Side-chain swaps in a minibinder against a nuclear transport factor 2 family protein

The target is a nuclear transport factor 2 family protein from Chelativorans xinjiangense.

Target sequence: MSELGLEQLEQWLAGYKHSWEKQDVDAFVSLYTDDAVYVDRPFSEPVQARDFHRFWTELATRQAQNHIEFEVLGVNGPVGIAHFRANYYRTTTGEHRTGDGIFVLSFDESGRCRVFREWQHWYPVDGKPAR

Starting binder sequence: MSEEERKRLRKALKYLARNVGGDADLRNLIQTYLVIEHEPGLSDEERIERLREIAKELGAEEKVEEFVKQLEEVVRNPEKYEEPER

Predicted starting complex, target first:
């Protein structure tokens, strides 16, 4: 896709919101190309599309009452940029968590995401020491 | 129910949530109940009532009775809801 439209980005983000809030793993996987990669933070190992169903199924088991809102920041060629604010409860501890972050998304000609990149901060912090 | 029994229940419910397939509303209710299970001082009846209130907000209220049946089954037969060896 040489030019991503604002409406196309908004439609894709609405699909993400639906899939995450409903924990609809099949809907989540459908947002991406068959060769997509998912990078949830700098320095983490990319998740390959063949693993998306397993990845999101596992993620869904740890989260409940998911909510996310987006603010589109822009589009540039095949790339879309959005800010998100989100919250959920962690099923293993009952802890309420609030997240704030950025998606940088590259799309193909079909309007599916091929590269998903995310920068995210969550409160409370997981208690892991600084590196 | 003892704390050990509650831990076993939560493990079994986590297993069930992983294996519900395409029923997203049922998965969401199971996972919400896991959150409720961590709140101290609730009776089992209060946990179900709390879940019903949240399910209404989530648009999943019609699945609550199915969840209650699943919960009763898990409580009676927790050994059926264990992760297989890998």
């Amino acid at each position: 896709m040489s030019e991503l439209g604002l409406e196309q980005l908004e439609q894709w983000l609405a699909g993400y919101k639906h899939s995450w809030e409903k924990q609809d793993v099949d809907a989540f996987v459908s947002l991406y190309t068959d060769d997509a990669v998912y990078v949830d933070r700098p320095f983490s190992e990319p998740v390959q599309a063949r693993d998306f169903h397993r990845f999101w199924t596992e993620l869904a088991t740890r989260q409940a009452q998911n909510h996310i809102e987006f603010e589109v920041l822009g589009v540039n060629g095949p790339v879309g940029i959005a800010h998100f604010r989100a919250n959920y409860y962690r099923t293993t501890t009952g802890e309420h968590r609030t997240g704030d972050g950025i998606f940088v998304l590259s799309f193909d000609e079909s309007g599916r995401c091929r590269v998903f990149r995310e920068w995210q901060h969550w409160y409370p912090v997981d208690g892991k020491p600084a590196r | 129910m003892s704390e050990e029994e509650r831990k076993r229940l939560r493990k079994a419910l986590k297993y069930l949530a992983r294996n519900v397939g395409g029923d997203a509303d049922l998965r969401n209710l199971i996972q919400t109940y896991l959150v409720i299970e961590h709140e101290p001082g609730l009776s089992d009846e209060e946990r179900i009532e709390r879940l019903r209130e949240i399910a209404k907000e989530l648009g999943a209220e019609e699945k609550v009775e199915e969840f209650v049946k699943q919960l009763e089954e898990v409580v009676r037969n927790p050994e059926k809801y264990e992760e297989p060896e890998r």

Every structure here is predicted, and every binding outcome is inferred from those structures, with nothing measured.

The starting binder is the initial reference, and the first variant changes it by R18->Y/N28->Q/V35->N. In binder helix 1, R18 forms a salt bridge with target E58 and rests against target T61. In helix 2, N28 grazes target E21, Q23 and Q65, while V35 lies against target Y89 and T91. The variant ranks far lower and cannot be placed reliably on the target. Losing the salt bridge or making a nonpolar contact polar could each be responsible.

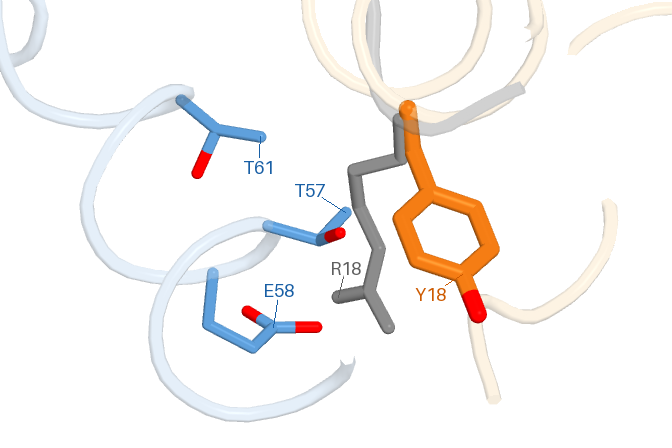
R18->Y, overlaid on the reference pose near target T57, E58 and T61, with the old side chain gray, the new one orange and target residues blue. Only one of the repeated predictions is pictured each time, with dashes for its possible hydrogen bonds; some don't hold up in repeat predictions, and the text doesn't count them.

R18->N/D25->E/N28->D replaces the same salt-bridging arginine and lightly engaged asparagine, along with binder D25, which has no stable target partner. Predicted affinity falls sharply, and no dependable binding mode emerges. The swaps remove a positive charge and add a negative one near target E58 and E21, so electrostatic repulsion is a plausible cause.

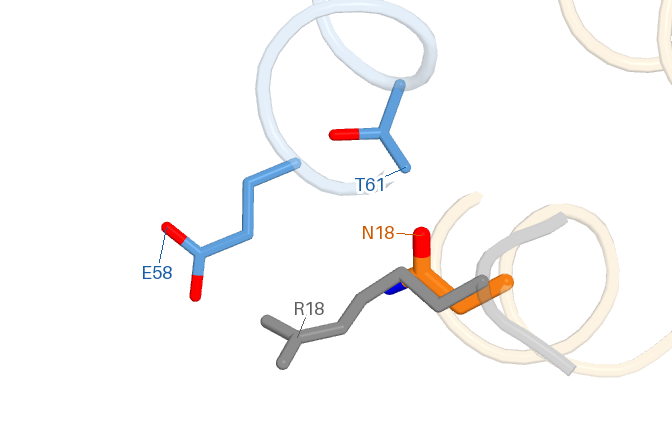
R18->N beside target E58 and T61.

K14->R/D25->V/N28->D leaves binder R18 alone. Of the replaced residues, only N28 has even a faint regular contact with the target. This combination is predicted to be very damaging, leaving the binder's placement uncertain. It shares N28->D with the previous variant, which casts suspicion on an acid near target E21, though neither variant isolates that swap.

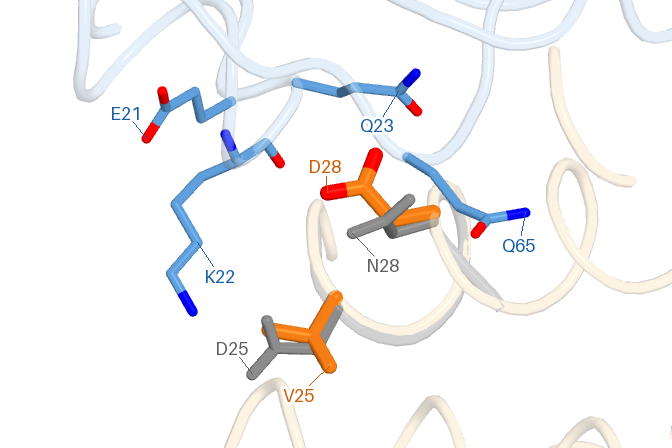
N28->D and D25->V, overlaid on the reference pose near target E21, K22, Q23 and Q65.

Q31->N shortens a helix 2 side chain that hydrogen-bonds to target Q23 and the backbone of target A60, T61 and Q63, while leaning on target T61 and T91. Predicted affinity rises greatly, and this becomes the reference. Binder N31 gives up the bond to target T61, keeps the others and adds contact with target A64. The shorter amide probably fits more snugly, with less flexibility to lose on binding.

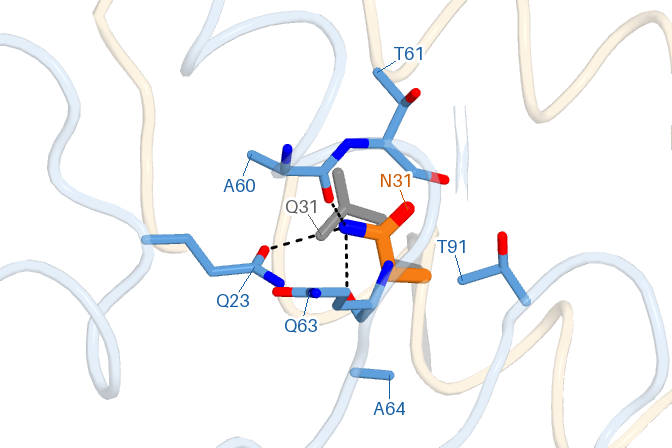
Q31->N among target Q23, A60, T61, Q63, A64 and T91.

Next comes R27->Q/V35->F/I54->Y. Binder R27, in helix 2, hydrogen-bonds to the backbone of target Q23 and touches target A60. Binder V35 meets target Y89 and T91, and I54, in helix 3, meets target Q65. The variant ranks far worse, with no trustworthy docked arrangement. The aromatic rings may crowd the interface, or the arginine's bond may be missed.

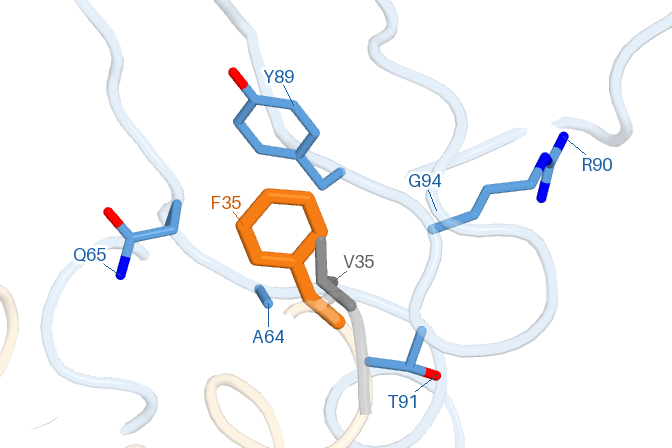
V35->F with target A64, Q65, Y89, R90, T91 and G94.

N31->F puts a ring in place of the amide that bonds to target Q23 and the backbone of target A60 and Q63. The swap is expected to reduce affinity greatly. Binder F31 touches target Q23, A60, T61 and T91 but makes no hydrogen bonds, and binder R27 and N28 lose contacts with target Q23. The ring seems too bulky for this polar site.

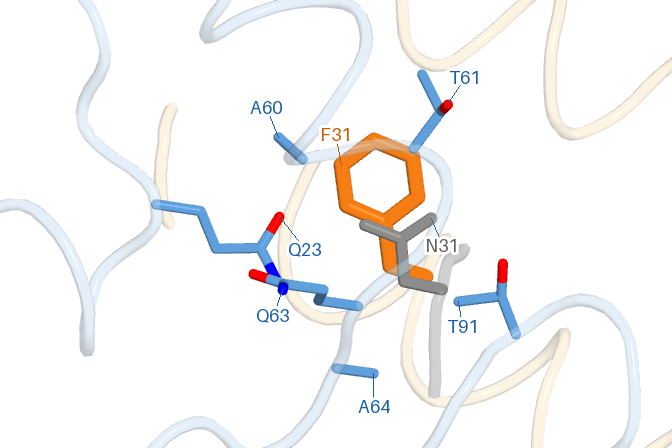
N31->F among target Q23, A60, T61, Q63, A64 and T91.

A24->Q/R27->V/L34->A alters helix 2, where A24 touches target D24, R27 bonds to the backbone of target Q23, and L34 rests on target T91. The variant ranks lower. Binder Q24 hydrogen-bonds to target D24 and reaches target K22, V27 touches target Q23 without bonding, and A34 still meets target T91. Binder K14 and L58 also gain contact with target T61 and Q65, respectively. The lost arginine bond or the smaller side chain at binder position 34 may outweigh these additions.

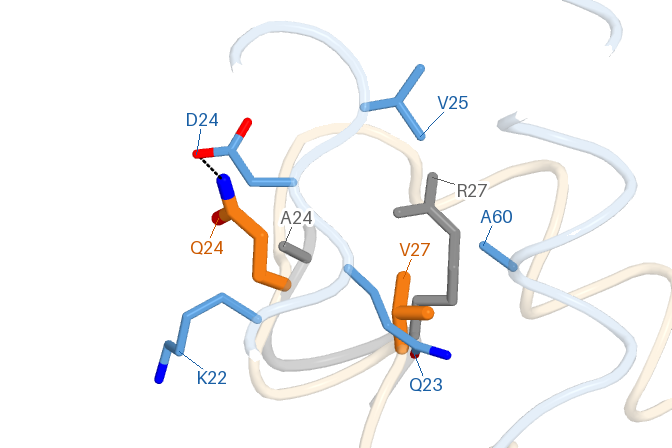
A24->Q and R27->V near target K22, Q23, D24, V25 and A60.

L34->E places an acid where the binder's leucine lies against target T91. Predicted affinity falls steeply, and the model finds no convincing placement. A likely reason is the cost of stripping water from a carboxylate without giving it a positive partner.

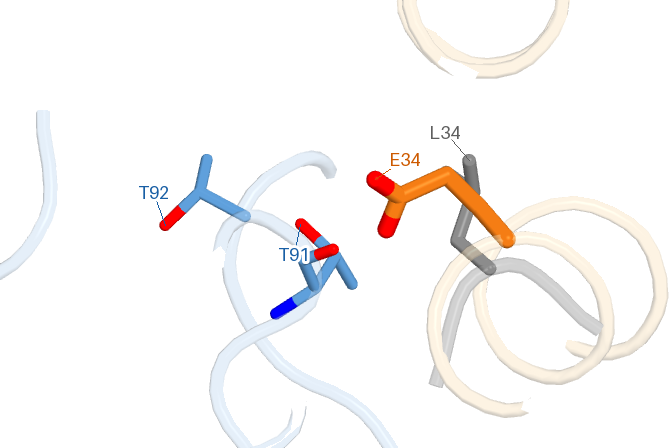
L34->E, overlaid on the reference pose beside target T91 and T92.

N31->D keeps the shape of the residue bonded to target Q23, A60 and Q63 but turns its amide into an acid. It is predicted to be severely damaging, and no reliable complex results. Backbone carbonyls need a hydrogen-bond donor, which asparagine supplies and aspartate does not, so shape alone appears insufficient.

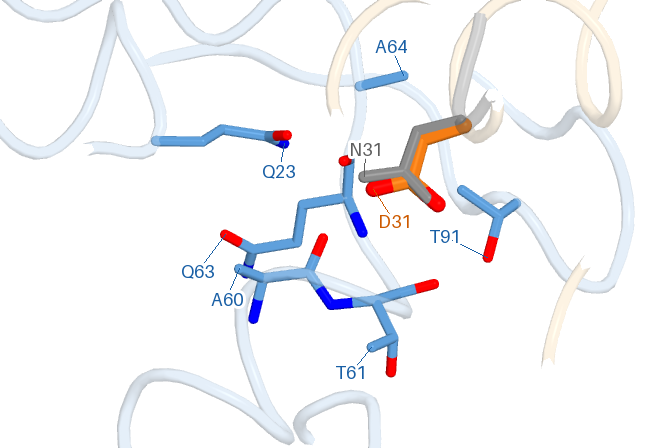
N31->D, overlaid on the reference pose among target Q23, A60, T61, Q63, A64 and T91.

N31->Q/T32->A/L58->Y returns glutamine to that same network. It also replaces binder T32, which touches target Q65, and L58 in helix 3, whose backbone bonds to target K22. The variant ranks far lower. Binder Q31 hydrogen-bonds only to the backbone of target A60, and A32 merely brushes target A64 and Q65. Binder Y58 keeps the bond to target K22 and adds bonds to the backbone of target Q65 and N66. Glutamine's earlier showing makes it a likely contributor, though the other swaps may share the cost.

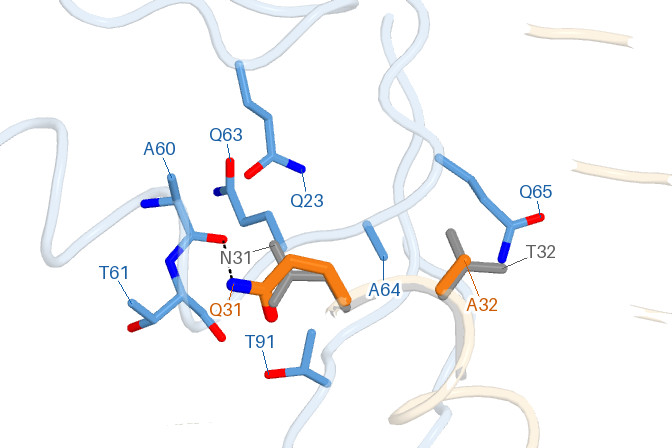
N31->Q and T32->A with target Q23, A60, T61, Q63, A64, Q65 and T91.

N31->L exchanges the amide bonded to target Q23, A60 and Q63 for a nonpolar group of similar size. Predicted affinity falls. Binder L31 retains only packing against target T61 and T91, while binder K14 gains contact with target T61. The penalty is milder than for phenylalanine or aspartate, suggesting that bulk or negative charge costs more here than missing hydrogen bonds alone.

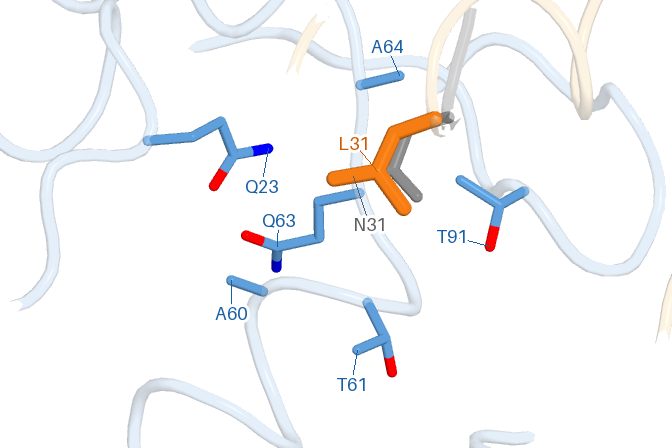
N31->L among target Q23, A60, T61, Q63, A64 and T91.

N28->Y enlarges a binder residue that, in this reference, sits against target Q23. The variant ranks worse. The tyrosine meets target Q65 instead, perhaps because its ring cannot fit where the amide sat.

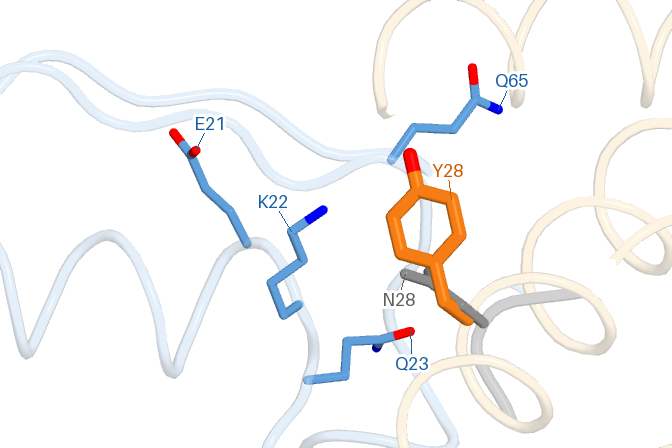
N28->Y near target E21, K22, Q23 and Q65.

L58->R changes the helix 3 residue that engages target K22 only through its own backbone. The swap is expected to enhance affinity and is carried into the reference. Binder R58 hydrogen-bonds to the backbone of target E21 and N66 and lies along target Q65, although binder N28 loses its packing with target Q23. The long side chain probably brings donors to carbonyls that leucine cannot use.

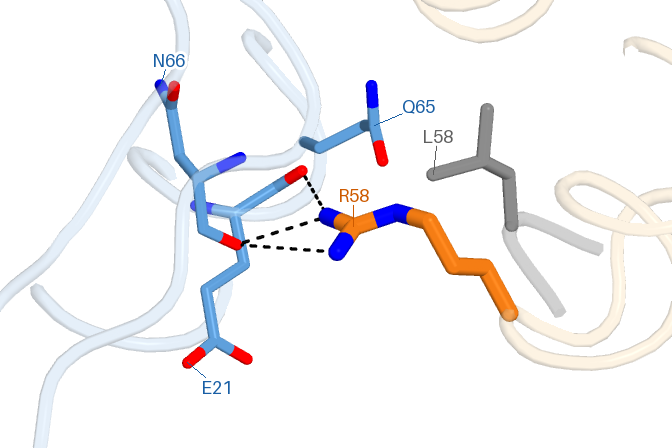
L58->R with target E21, Q65 and N66.

A17->Y adds a ring in helix 1, where alanine just grazes target T61. The variant ranks lower. Binder Y17 presses against target A60 and T61, but binder A24 loses target D24, and binder R27 loses its bond to target Q23. The new bulk may nudge helix 2 out of position.

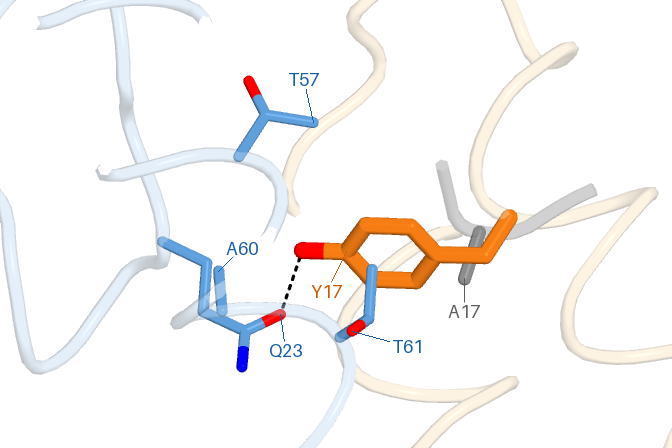
A17->Y near target Q23, T57, A60 and T61.

N28->Q lengthens a binder amide that now bonds to the backbone of target E21. The variant ranks higher and becomes the reference. Binder Q28 trades that bond for packing against target Q23, which does not clearly explain the gain. The same swap appeared in the first variant, a reminder that a poorly ranked combination does not condemn each of its members.

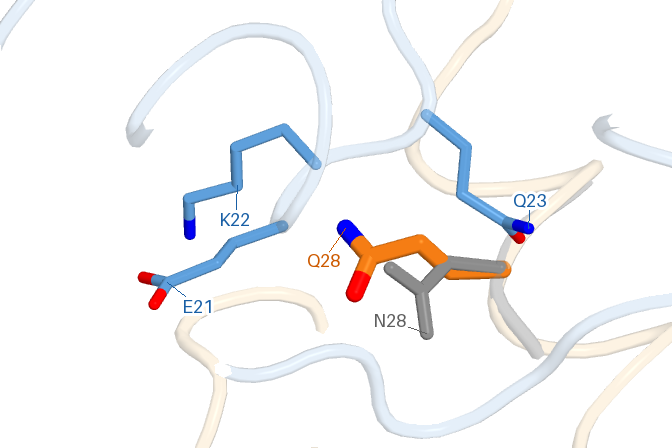
N28->Q beside target E21, K22 and Q23.

R27->K keeps the positive charge on the binder residue that bonds to the backbone of target Q23. It is expected to reduce affinity. Lysine only skims target Q23, V25 and A60, and binder N31 loses its bond to target Q63. Arginine's reach and bonding geometry seem to matter beyond its charge.

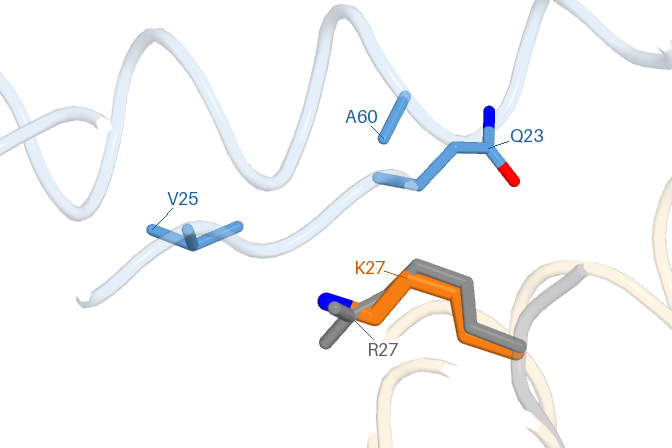
R27->K near target Q23, V25 and A60.

In A24->I/E37->L/A60->L, binder A24 touches target D24, while binder E37 in helix 2 and binder A60 in a loop make no lasting target contact. The combination is predicted to be advantageous, and all three swaps join the reference. Binder I24 still meets target D24, and neither leucine engages the target steadily. Binder R27 gains packing with target Q23, and binder Q28 bonds to the backbone of target K22, while the backbone of binder R58 releases that lysine. Isoleucine may seat helix 2 better, but indirect effects of the leucines cannot be excluded.

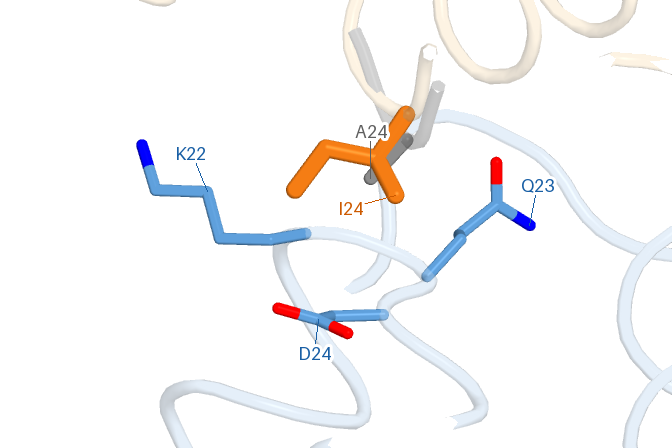
A24->I beside target K22, Q23 and D24.

K14->P/R27->L/R58->K replaces a lysine now touching target T61 and the arginines that bond to the target backbone, R27 at Q23 and R58 at E21 and N66. Predicted affinity falls. Binder P14 has no stable partner, L27 only brushes target Q23 and A60, and K58 scarcely reaches target Q65. Binder R18 also loses packing with target E58, and binder Q28 its bond to target K22. The missing arginine bonds are a likely cause, and proline may also distort helix 1.

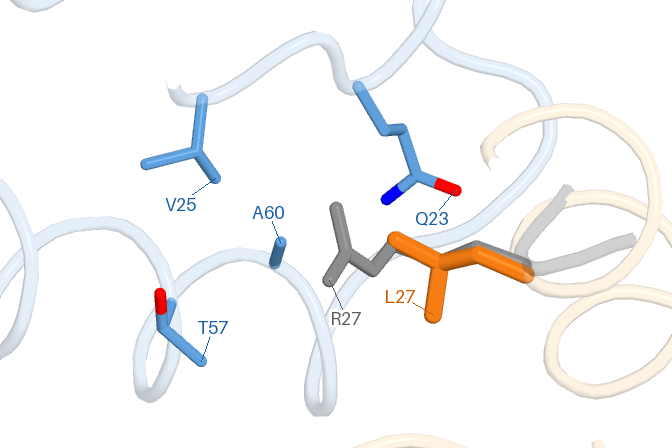
R27->L near target Q23, V25, T57 and A60.

The best design overall carries A24->I/N28->Q/Q31->N/E37->L/L58->R/A60->L. It ranks far better than the start, and its interface is predicted with confidence.

Final binder sequence: MSEEERKRLRKALKYLARNVGGDIDLRQLINTYLVILHEPGLSDEERIERLREIAKERGLEEKVEEFVKQLEEVVRNPEKYEEPER

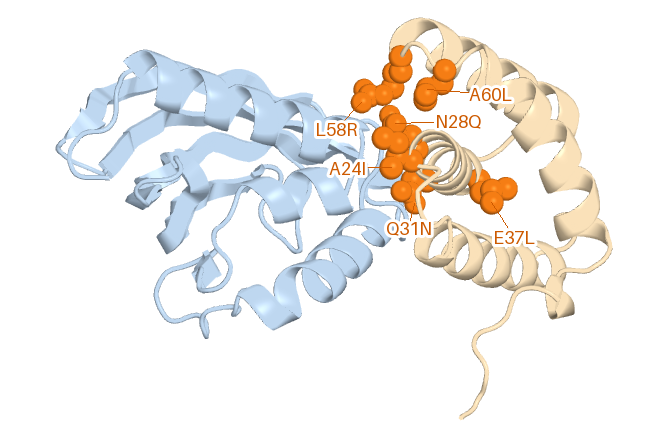
The whole final complex, with the target pale blue, the binder pale orange and the side chains that differ from the start as orange spheres.

The predictions favor a binder that offers well-placed hydrogen-bond donors to the target's exposed backbone. The clearest preference is asparagine at binder position 31, which bonds to target Q23, A60 and Q63 and outranks glutamine, leucine, phenylalanine and aspartate. Arginine is favored at binder position 27, reaching target Q23, and at 58, reaching target E21 and N66. With that R58 present, glutamine is preferred to asparagine at binder position 28.

Around these, the favored design keeps binder R18 paired with target E58, I24 against target D24, T32 and I54 against target Q65, and L34 and V35 on the patch formed by target Y89 and T91. Binder K14 touches target T61, and binder H38 bonds to the backbone of target T91 and T92. These supporting roles are less certain, since only L34 is varied alone and H38 is never varied. The predictions argue against acids at binder positions 31 and 34, and possibly 28, against aromatic rings at 17, 28 and 31, and against lysine as a substitute for arginine at 27.